The target is the lipoprotein LppU from Mycobacteriaceae.

Target sequence: MVHLRVRLPAVGGAVFAACVLFSGCHSAPAPMTDRTSAVTPSVQGVSRLVNRQVKELTRFTSPSGNVGCYLDTSMARCDIAERNWAPPLRPASCEFAYGQGMTLRPGRPAEFVCAGDTALGAGGELGYGDSITAGTLRCESADTGITCRDTKTRHGFALSREAYHLF

Starting nanobody, numbered sequentially along the chain: EVQLVESGGGLVQPGGSLRLSCAASGRTYRNLWNGWFRQAPGKGRELVASIIIRSGKTYYPDSVEGRFTISRDNAKRMVYLQMNSLRAEDTAVYYCAALFREPDGDGTFYWGQGTQVTVSS

Folding the sequences together gives this model.
Amino acid sequence: MVHLRVRLPAVGGAVFAACVLFSGCHSAPAPMTDRTSAVTPSVQGVSRLVNRQVKELTRFTSPSGNVGCYLDTSMARCDIAERNWAPPLRPASCEFAYGQGMTLRPGRPAEFVCAGDTALGAGGELGYGDSITAGTLRCESADTGITCRDTKTRHGFALSREAYHLF
Amino acid sequence: EVQLVESGGGLVQPGGSLRLSCAASGRTYRNLWNGWFRQAPGKGRELVASIIIRSGKTYYPDSVEGRFTISRDNAKRMVYLQMNSLRAEDTAVYYCAALFREPDGDGTFYWGQGTQVTVSS
Repeated sequence: MVHLRVRLPAVGGAVFAACVLFSGCHSAPAPMTDRTSAVTPSVQGVSRLVNRQVKELTRFTSPSGNVGCYLDTSMARCDIAERNWAPPLRPASCEFAYGQGMTLRPGRPAEFVCAGDTALGAGGELGYGDSITAGTLRCESADTGITCRDTKTRHGFALSREAYHLF
Repeated sequence: EVQLVESGGGLVQPGGSLRLSCAASGRTYRNLWNGWFRQAPGKGRELVASIIIRSGKTYYPDSVEGRFTISRDNAKRMVYLQMNSLRAEDTAVYYCAALFREPDGDGTFYWGQGTQVTVSS
């Protein structure tokens, strides 16, 4: 199963009007202390949704808590607590556990993580429809799961109780 | 199959202390990581302490750092959570969790059934 890149249609015409209305409504920036977890919607397409830009290691979870992630400009990692699928066989080079999560680094294909720890349980919720970006790595939350991708190479992963996909 | 069982929860006044215990039983292969999670009403599960077995490295979120301490007794297959200076916002069901490497190499999480901690005057 291949993850489709549908970014091309997002160039649709009403971009300006949407940005104006959105910025007028959204930019009431009362809090200064958070430095921004809350962010401008740099592109269009999904109105009223939050797209955070971060540089430092940031942790977040899916709304149910079943998927936990962390992200910085060098890596996205997400782990899953309950899954209905089996991971691939552990490679001989992995001295730790394999299959609890996935990782994505800029310029490289996504892969299952080999780790003795977990990304579960820490950080704030990334609500359905929201996204978080660090450098070229972007993660999006949906009721169908968490998807993280490298916007330059188009490599990524999608992760849910029902399925996984590496692309 | 592994079973994890928590004990030591209860009612305590603000500023008090509790020590939670987590006993592992059943066939175990290789324990890689232990953690304590909590879940307050209406919230998702939150990690409050963890330890990587091989390195001994611990992690605590800011909300509990300096107040909570995870520790282990390998010989008894026990994991503990010492909770000091308790506050009302620490009220939750506390779950222990463990990551094991199964014989086929799969990383599998096991969860306890939970123990209630209530901090109230």

All structures here are computed, and so is every verdict on whether a mutation strengthens, weakens or maintains binding.

The first variant carries I52K in CDR2, and its predicted affinity is higher than that of the starting design. I52 rests against the target's D117, and lysine keeps that contact while adding a salt bridge, which probably explains the gain. The nanobody also repositions, so framework residue L47 leaves target G121 and CDR3 residue G107 loses a backbone hydrogen bond to target Y98. This variant becomes the parent sequence.

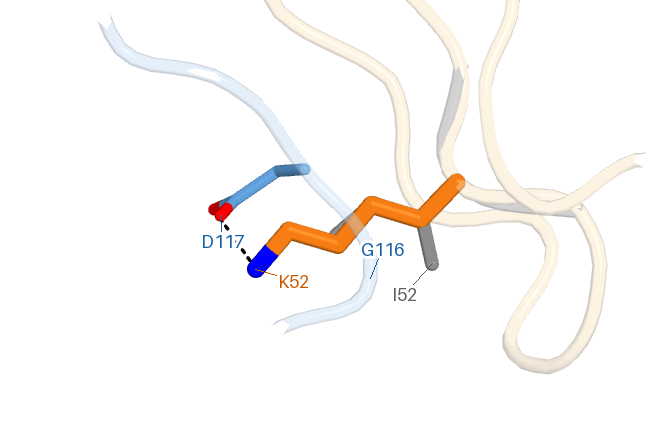
I52K near target G116 and D117, with the old binder overlaid on the new pose, the old side chain in gray, the new one in orange and target residues in blue. These views use one predicted model apiece and draw its polar contacts as dashes; some don't hold up in repeat predictions, and the text doesn't count them.

With L32Y in CDR1 plus D106N and G107V in CDR3, the nanobody is predicted to bind far more weakly. In the parent sequence, L32 lies against target A97 and G116, D106 forms a salt bridge with target R83, and G107 grazes target A97, Y98 and Q100. The variant cannot be placed reliably on the target. Added bulk at 32 or 107 could be responsible, as could the lost charge.

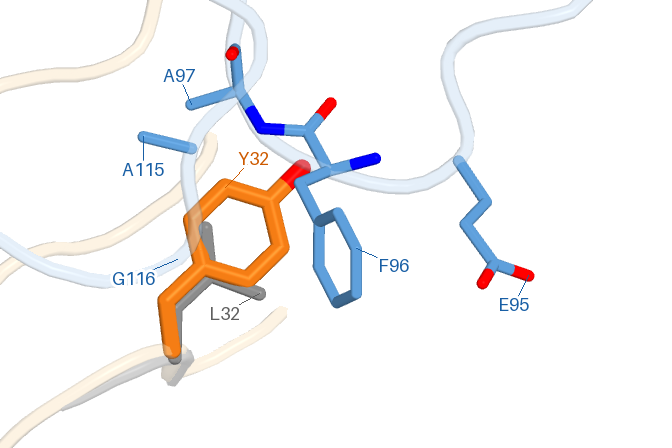
L32Y overlaid on the parent's pose, with target E95, F96, A97, A115 and G116.

Combining Y59D in CDR2 with D106T and Y110W in CDR3 gives what is expected to be a much stronger binder. Positions 59 and 110 make no lasting contact with the target before or after. T106 gives up the salt bridge and only brushes target R83, P87, A97, Y98 and Q100. In the adjusted pose, the binder's R101 lies against target R90, and L32 leaves target G116. These contacts do not explain the gain or single out one mutation, but they suggest the bridge to R83 is dispensable. All three mutations enter the parent sequence.

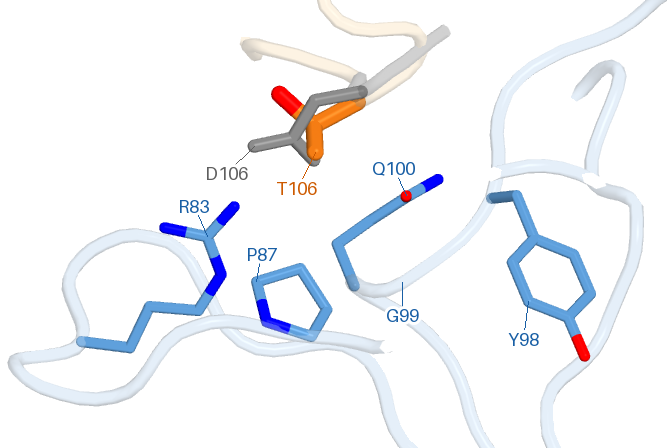
D106T with target R83, P87, Y98, G99 and Q100.

Predicted affinity is far lower for the combination of W33F, R54G and R101Y, which spans all three CDRs. In the parent, W33 covers target D117 and T118, while R54 pairs with target E95 and leans on F96. R101 touches target R90, F96 and A97 and hydrogen bonds to the E95 backbone. No dependable complex emerges for the variant. Removing both arginines near an acidic residue is one plausible cause, though their effect cannot be separated from that of W33F.

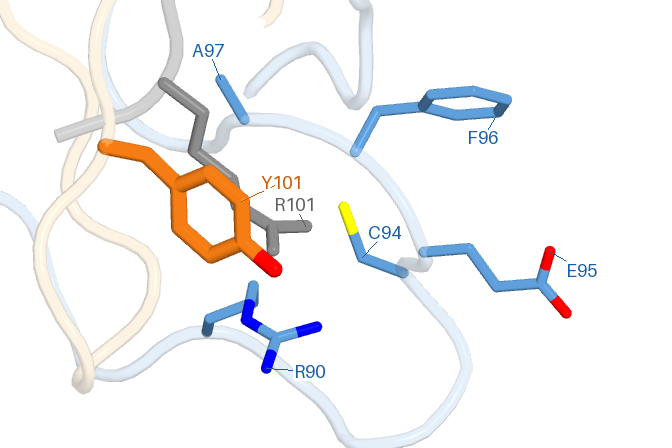
R101Y with target R90, C94, E95, F96 and A97.

G107I on its own is far inferior by the score. The parent's G107 hydrogen bonds through its backbone to target Q100, and with isoleucine the model finds no convincing placement. A branched side chain may not fit where CDR3 runs so close to the target, or the loop may need backbone angles that glycine adopts most easily.

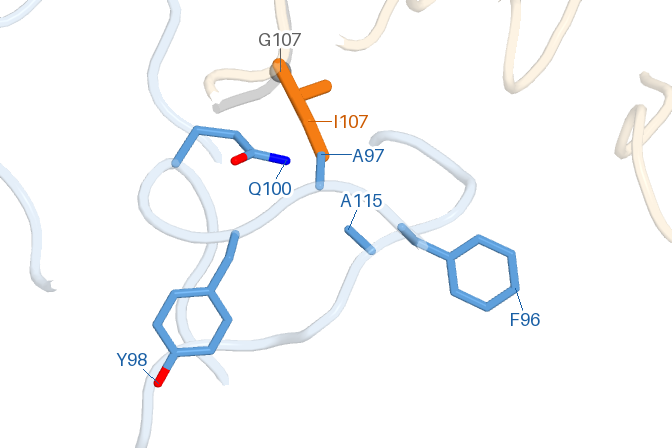
G107I overlaid on the parent's pose, with target F96, A97, Y98, Q100 and A115.

Made alone, W33F is predicted to bind much more weakly. Phenylalanine still meets target D117 and T118, and as the nanobody resettles, its L32 and L99 both reach target G116. The contacts therefore offer no clear reason for the drop. Tryptophan's larger ring system may simply cover this stretch of the target better.

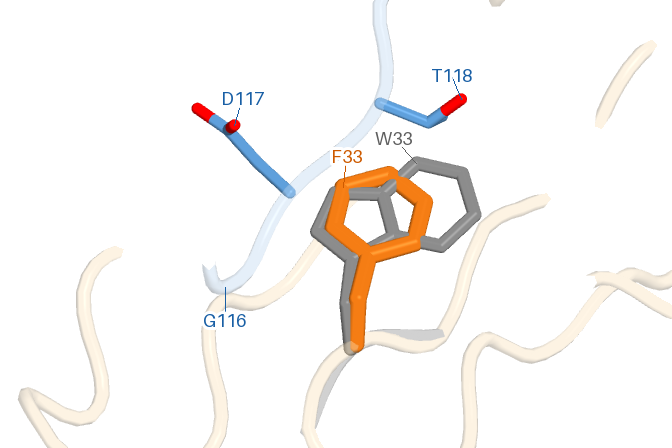
W33F near target G116, D117 and T118, with the old binder overlaid on the new pose.

The variant with L32V, W33K and F109T is expected to be a far weaker binder. All three mutations replace large hydrophobic side chains that touch the target: L32 at F96 and A97, W33 at D117 and T118, and CDR3's F109 at T118 and L120. Lysine could in principle pair with target D117, but no credible binding mode is found. Given the W33F result, losing the tryptophan may be enough to account for this.

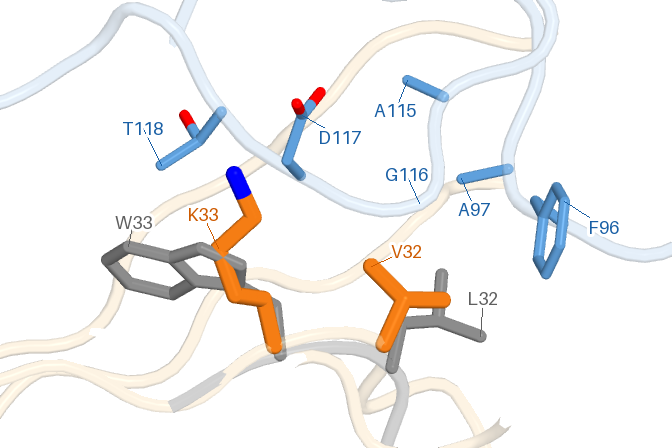
L32V and W33K overlaid on the parent's pose, with target F96, A97, A115, G116, D117 and T118.

K52I restores the original residue, and predicted affinity is much lower. Isoleucine still touches target D117 but cannot form the salt bridge. The nanobody moves, gaining contacts from L32 to target G116, L47 to target G121 and G107 to target R83. In exchange, L32 leaves target F96, F37 leaves target A122, and R45 loses its backbone hydrogen bond to target G123. Lysine has now come out ahead in two backgrounds, which supports the value of a positive charge beside D117.

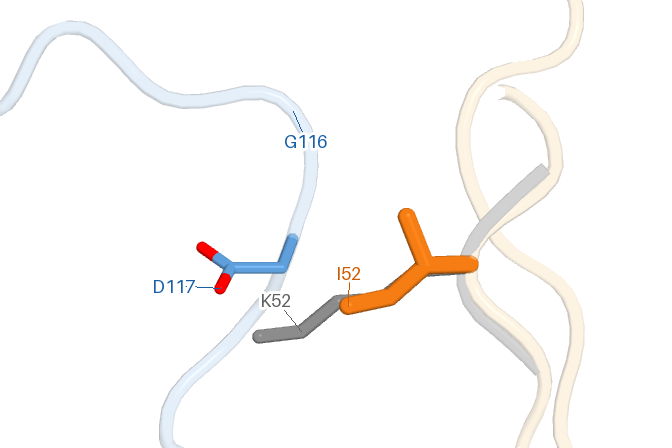
K52I near target G116 and D117, with the old binder overlaid on the new pose.

With F109A, the nanobody is predicted to bind more tightly. The phenylalanine lies against target T118 and L120, whereas alanine only skims these two and V6. In the resulting pose, framework residue W111 settles against target L120, and R101 gains a hydrogen bond to the backbone of target F96. The ring may have been holding the nanobody away from a better fit. F109A joins the parent sequence.

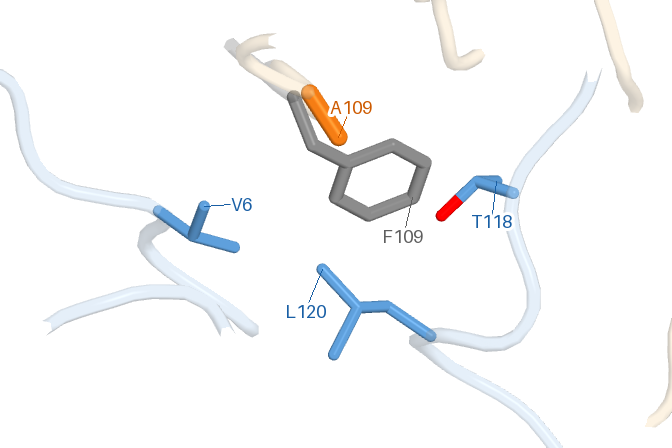
F109A near target V6, T118 and L120, with the old binder overlaid on the new pose.

W33L is far inferior by the score. In the current parent, the tryptophan spans target G116, D117 and T118, and with leucine the position of the nanobody becomes uncertain. As with phenylalanine, a smaller hydrophobic residue seems unable to stand in for the broad, flat indole.

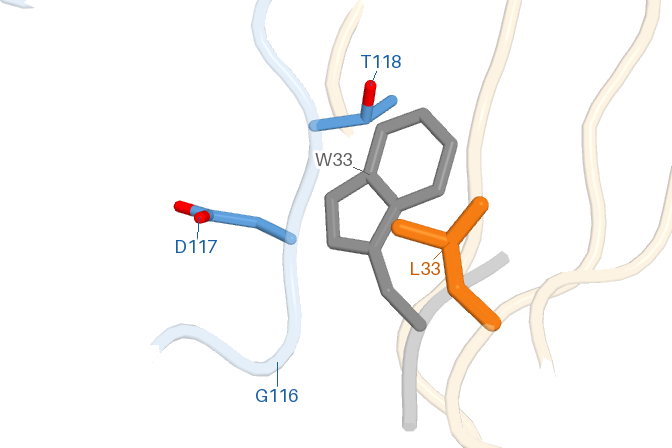
W33L with target G116, D117 and T118.

Predicted affinity is lower with A109T. Threonine stays in marginal contact with target T118 and L120, loses alanine's faint touch on target V6, and makes no new interaction. Both phenylalanine and threonine trail alanine, so this spot appears to favor a very small side chain.

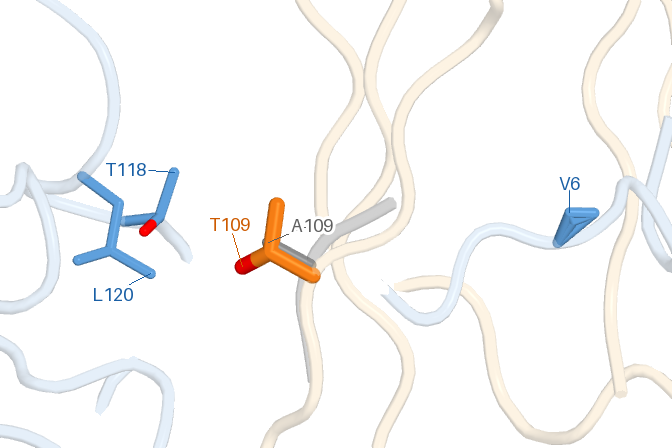
A109T with target V6, T118 and L120.

E102T, in CDR3, leaves predicted affinity about the same. Neither glutamate nor threonine engages the target consistently, which fits the neutral result, although the neighboring R101 loses its packing against target F96. The parent sequence keeps E102.

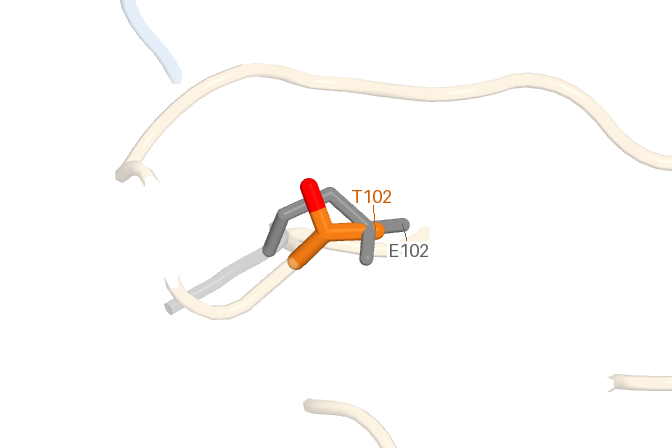
E102T with the old binder overlaid on the new pose, and no target residue close enough to be drawn.

The G107S variant is expected to be a much weaker binder. Glycine's backbone hydrogen bond to target Q100 should be open to serine too, yet the complex can no longer be modelled with confidence. Because serine is small and polar, the earlier trouble with isoleucine probably goes beyond its bulk or hydrophobicity.

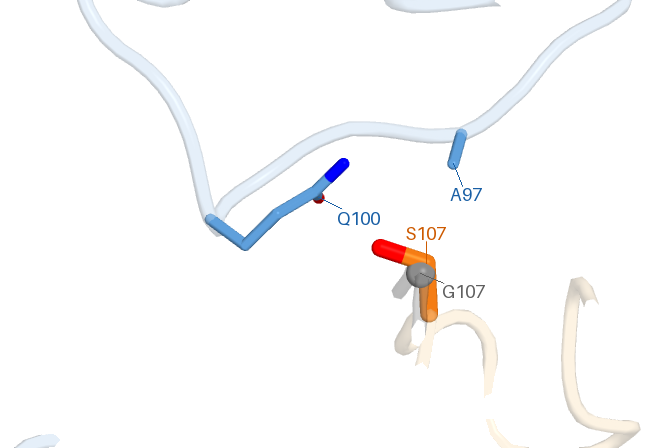
G107S overlaid on the parent's pose, with target A97 and Q100.

Nearby in CDR3, G105P is predicted to bind far more weakly. G105 makes a main-chain hydrogen bond with the backbone of target Y98, and the proline variant has no well-defined placement. Proline lacks an amide hydrogen and restricts the backbone, and either property could disrupt this pairing.

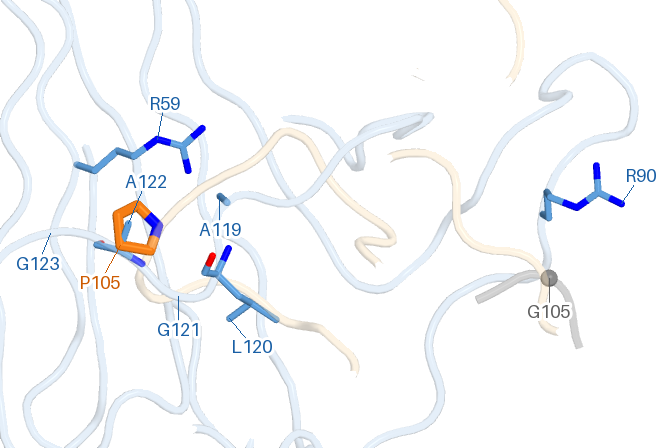
G105P overlaid on the parent's pose, with target R59, R90, A119, L120, G121, A122 and G123.

For G107Q, predicted affinity is much lower. Glutamine offers a flexible side chain with its own hydrogen bonding groups, but the parent's arrangement, with G107 bonded to target Q100, gives way to an unreliable model. Hydrophobic, small polar and long polar replacements all behave alike, suggesting that the loop needs glycine's compactness or backbone freedom.

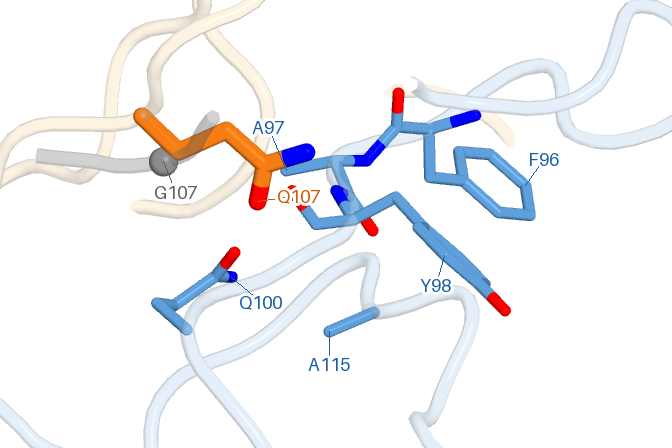
G107Q overlaid on the parent's pose, with target F96, A97, Y98, Q100 and A115.

Together, L32V, L99I and R101K are far inferior by the score. In the parent, L32 sits against target F96 and A97, and CDR3's L99 against target D117. R101 lies along target R90, F96 and A97 and hydrogen bonds to the backbones of E95 and F96. Each swap is chemically conservative, yet no trustworthy complex results. Valine and isoleucine branch closer to the backbone than leucine, and lysine has fewer hydrogen bond donors than arginine, but which difference matters is unresolved.

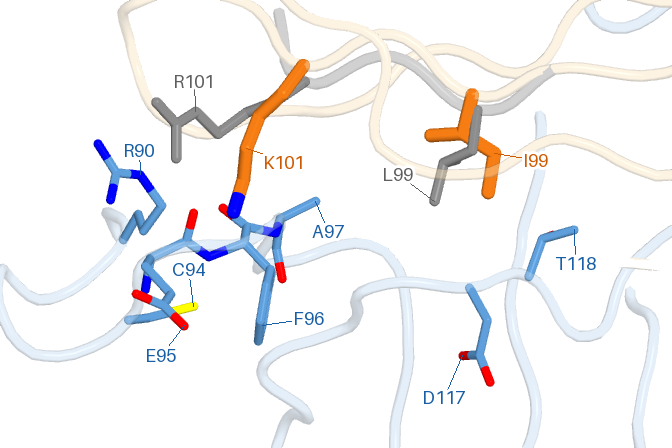
R101K and L99I overlaid on the parent's pose, with target R90, C94, E95, F96, A97, D117 and T118.

A variant with W33L, R101W and A109M is expected to be a far weaker binder. R101W removes a like charge near target R90, but also the arginine that bonds to the target backbone, and methionine adds bulk where alanine just reaches target V6, T118 and L120. The model cannot settle on a binding mode. W33L alone already has that effect, so this says little about the other two mutations.

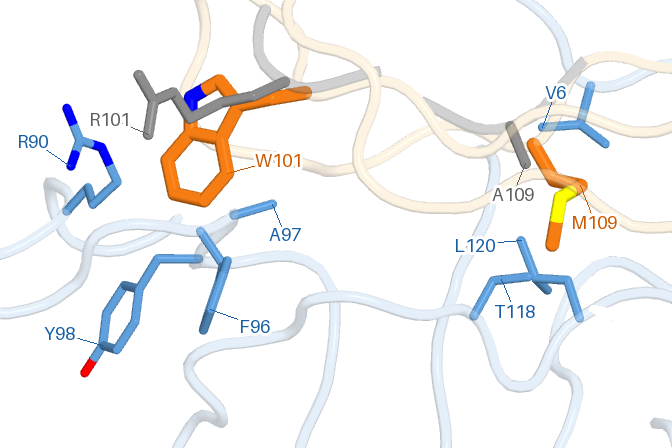
R101W and A109M overlaid on the parent's pose, with target V6, R90, F96, A97, Y98, T118 and L120.

The best design overall carries I52K, Y59D, D106T, F109A and Y110W. It is predicted to bind far more tightly than the starting nanobody, and its interface is modelled with confidence.

Final sequence: EVQLVESGGGLVQPGGSLRLSCAASGRTYRNLWNGWFRQAPGKGRELVASIKIRSGKTDYPDSVEGRFTISRDNAKRMVYLQMNSLRAEDTAVYYCAALFREPDGTGTAWWGQGTQVTVSS

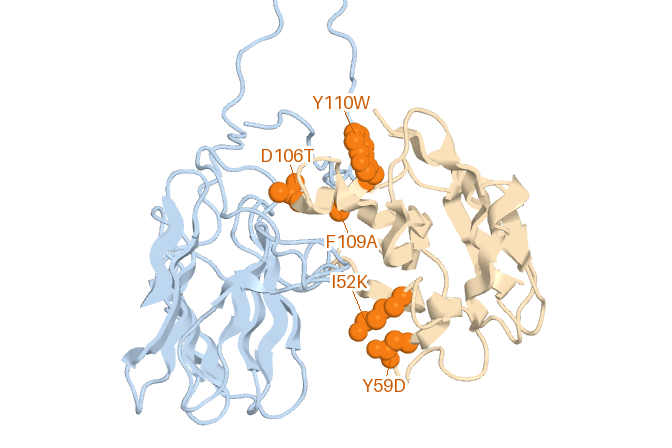
The whole final complex, with the target in pale blue, the binder in pale orange and the side chains that differ from the start as orange spheres.

For this target, the predictions favor a binder that surrounds D117 and its neighbors with a tryptophan at 33, a positively charged lysine at 52 and a leucine at 99. The target's E95 to A97 stretch is held by L32, by R54 with its salt bridge, and by R101 with its bonds to the target backbone. L32, R54, L99 and R101 are changed only in combinations, so their individual importance is less certain.

In CDR3, the models favor glycine at 105 and 107, where the main chain bonds to target Y98 and Q100. They also prefer alanine at 109, which seems to let W111 reach target L8 and L120. The framework completes the interface, with F37 against target G121 and A122, and R45 meeting target P9 and G123. Position 102 tolerates threonine, while D59, T106 and W110 are supported only as a set.

The predictions argue against a smaller residue at 33, isoleucine at 52, proline at 105, any side chain at 107 and extra bulk at 109.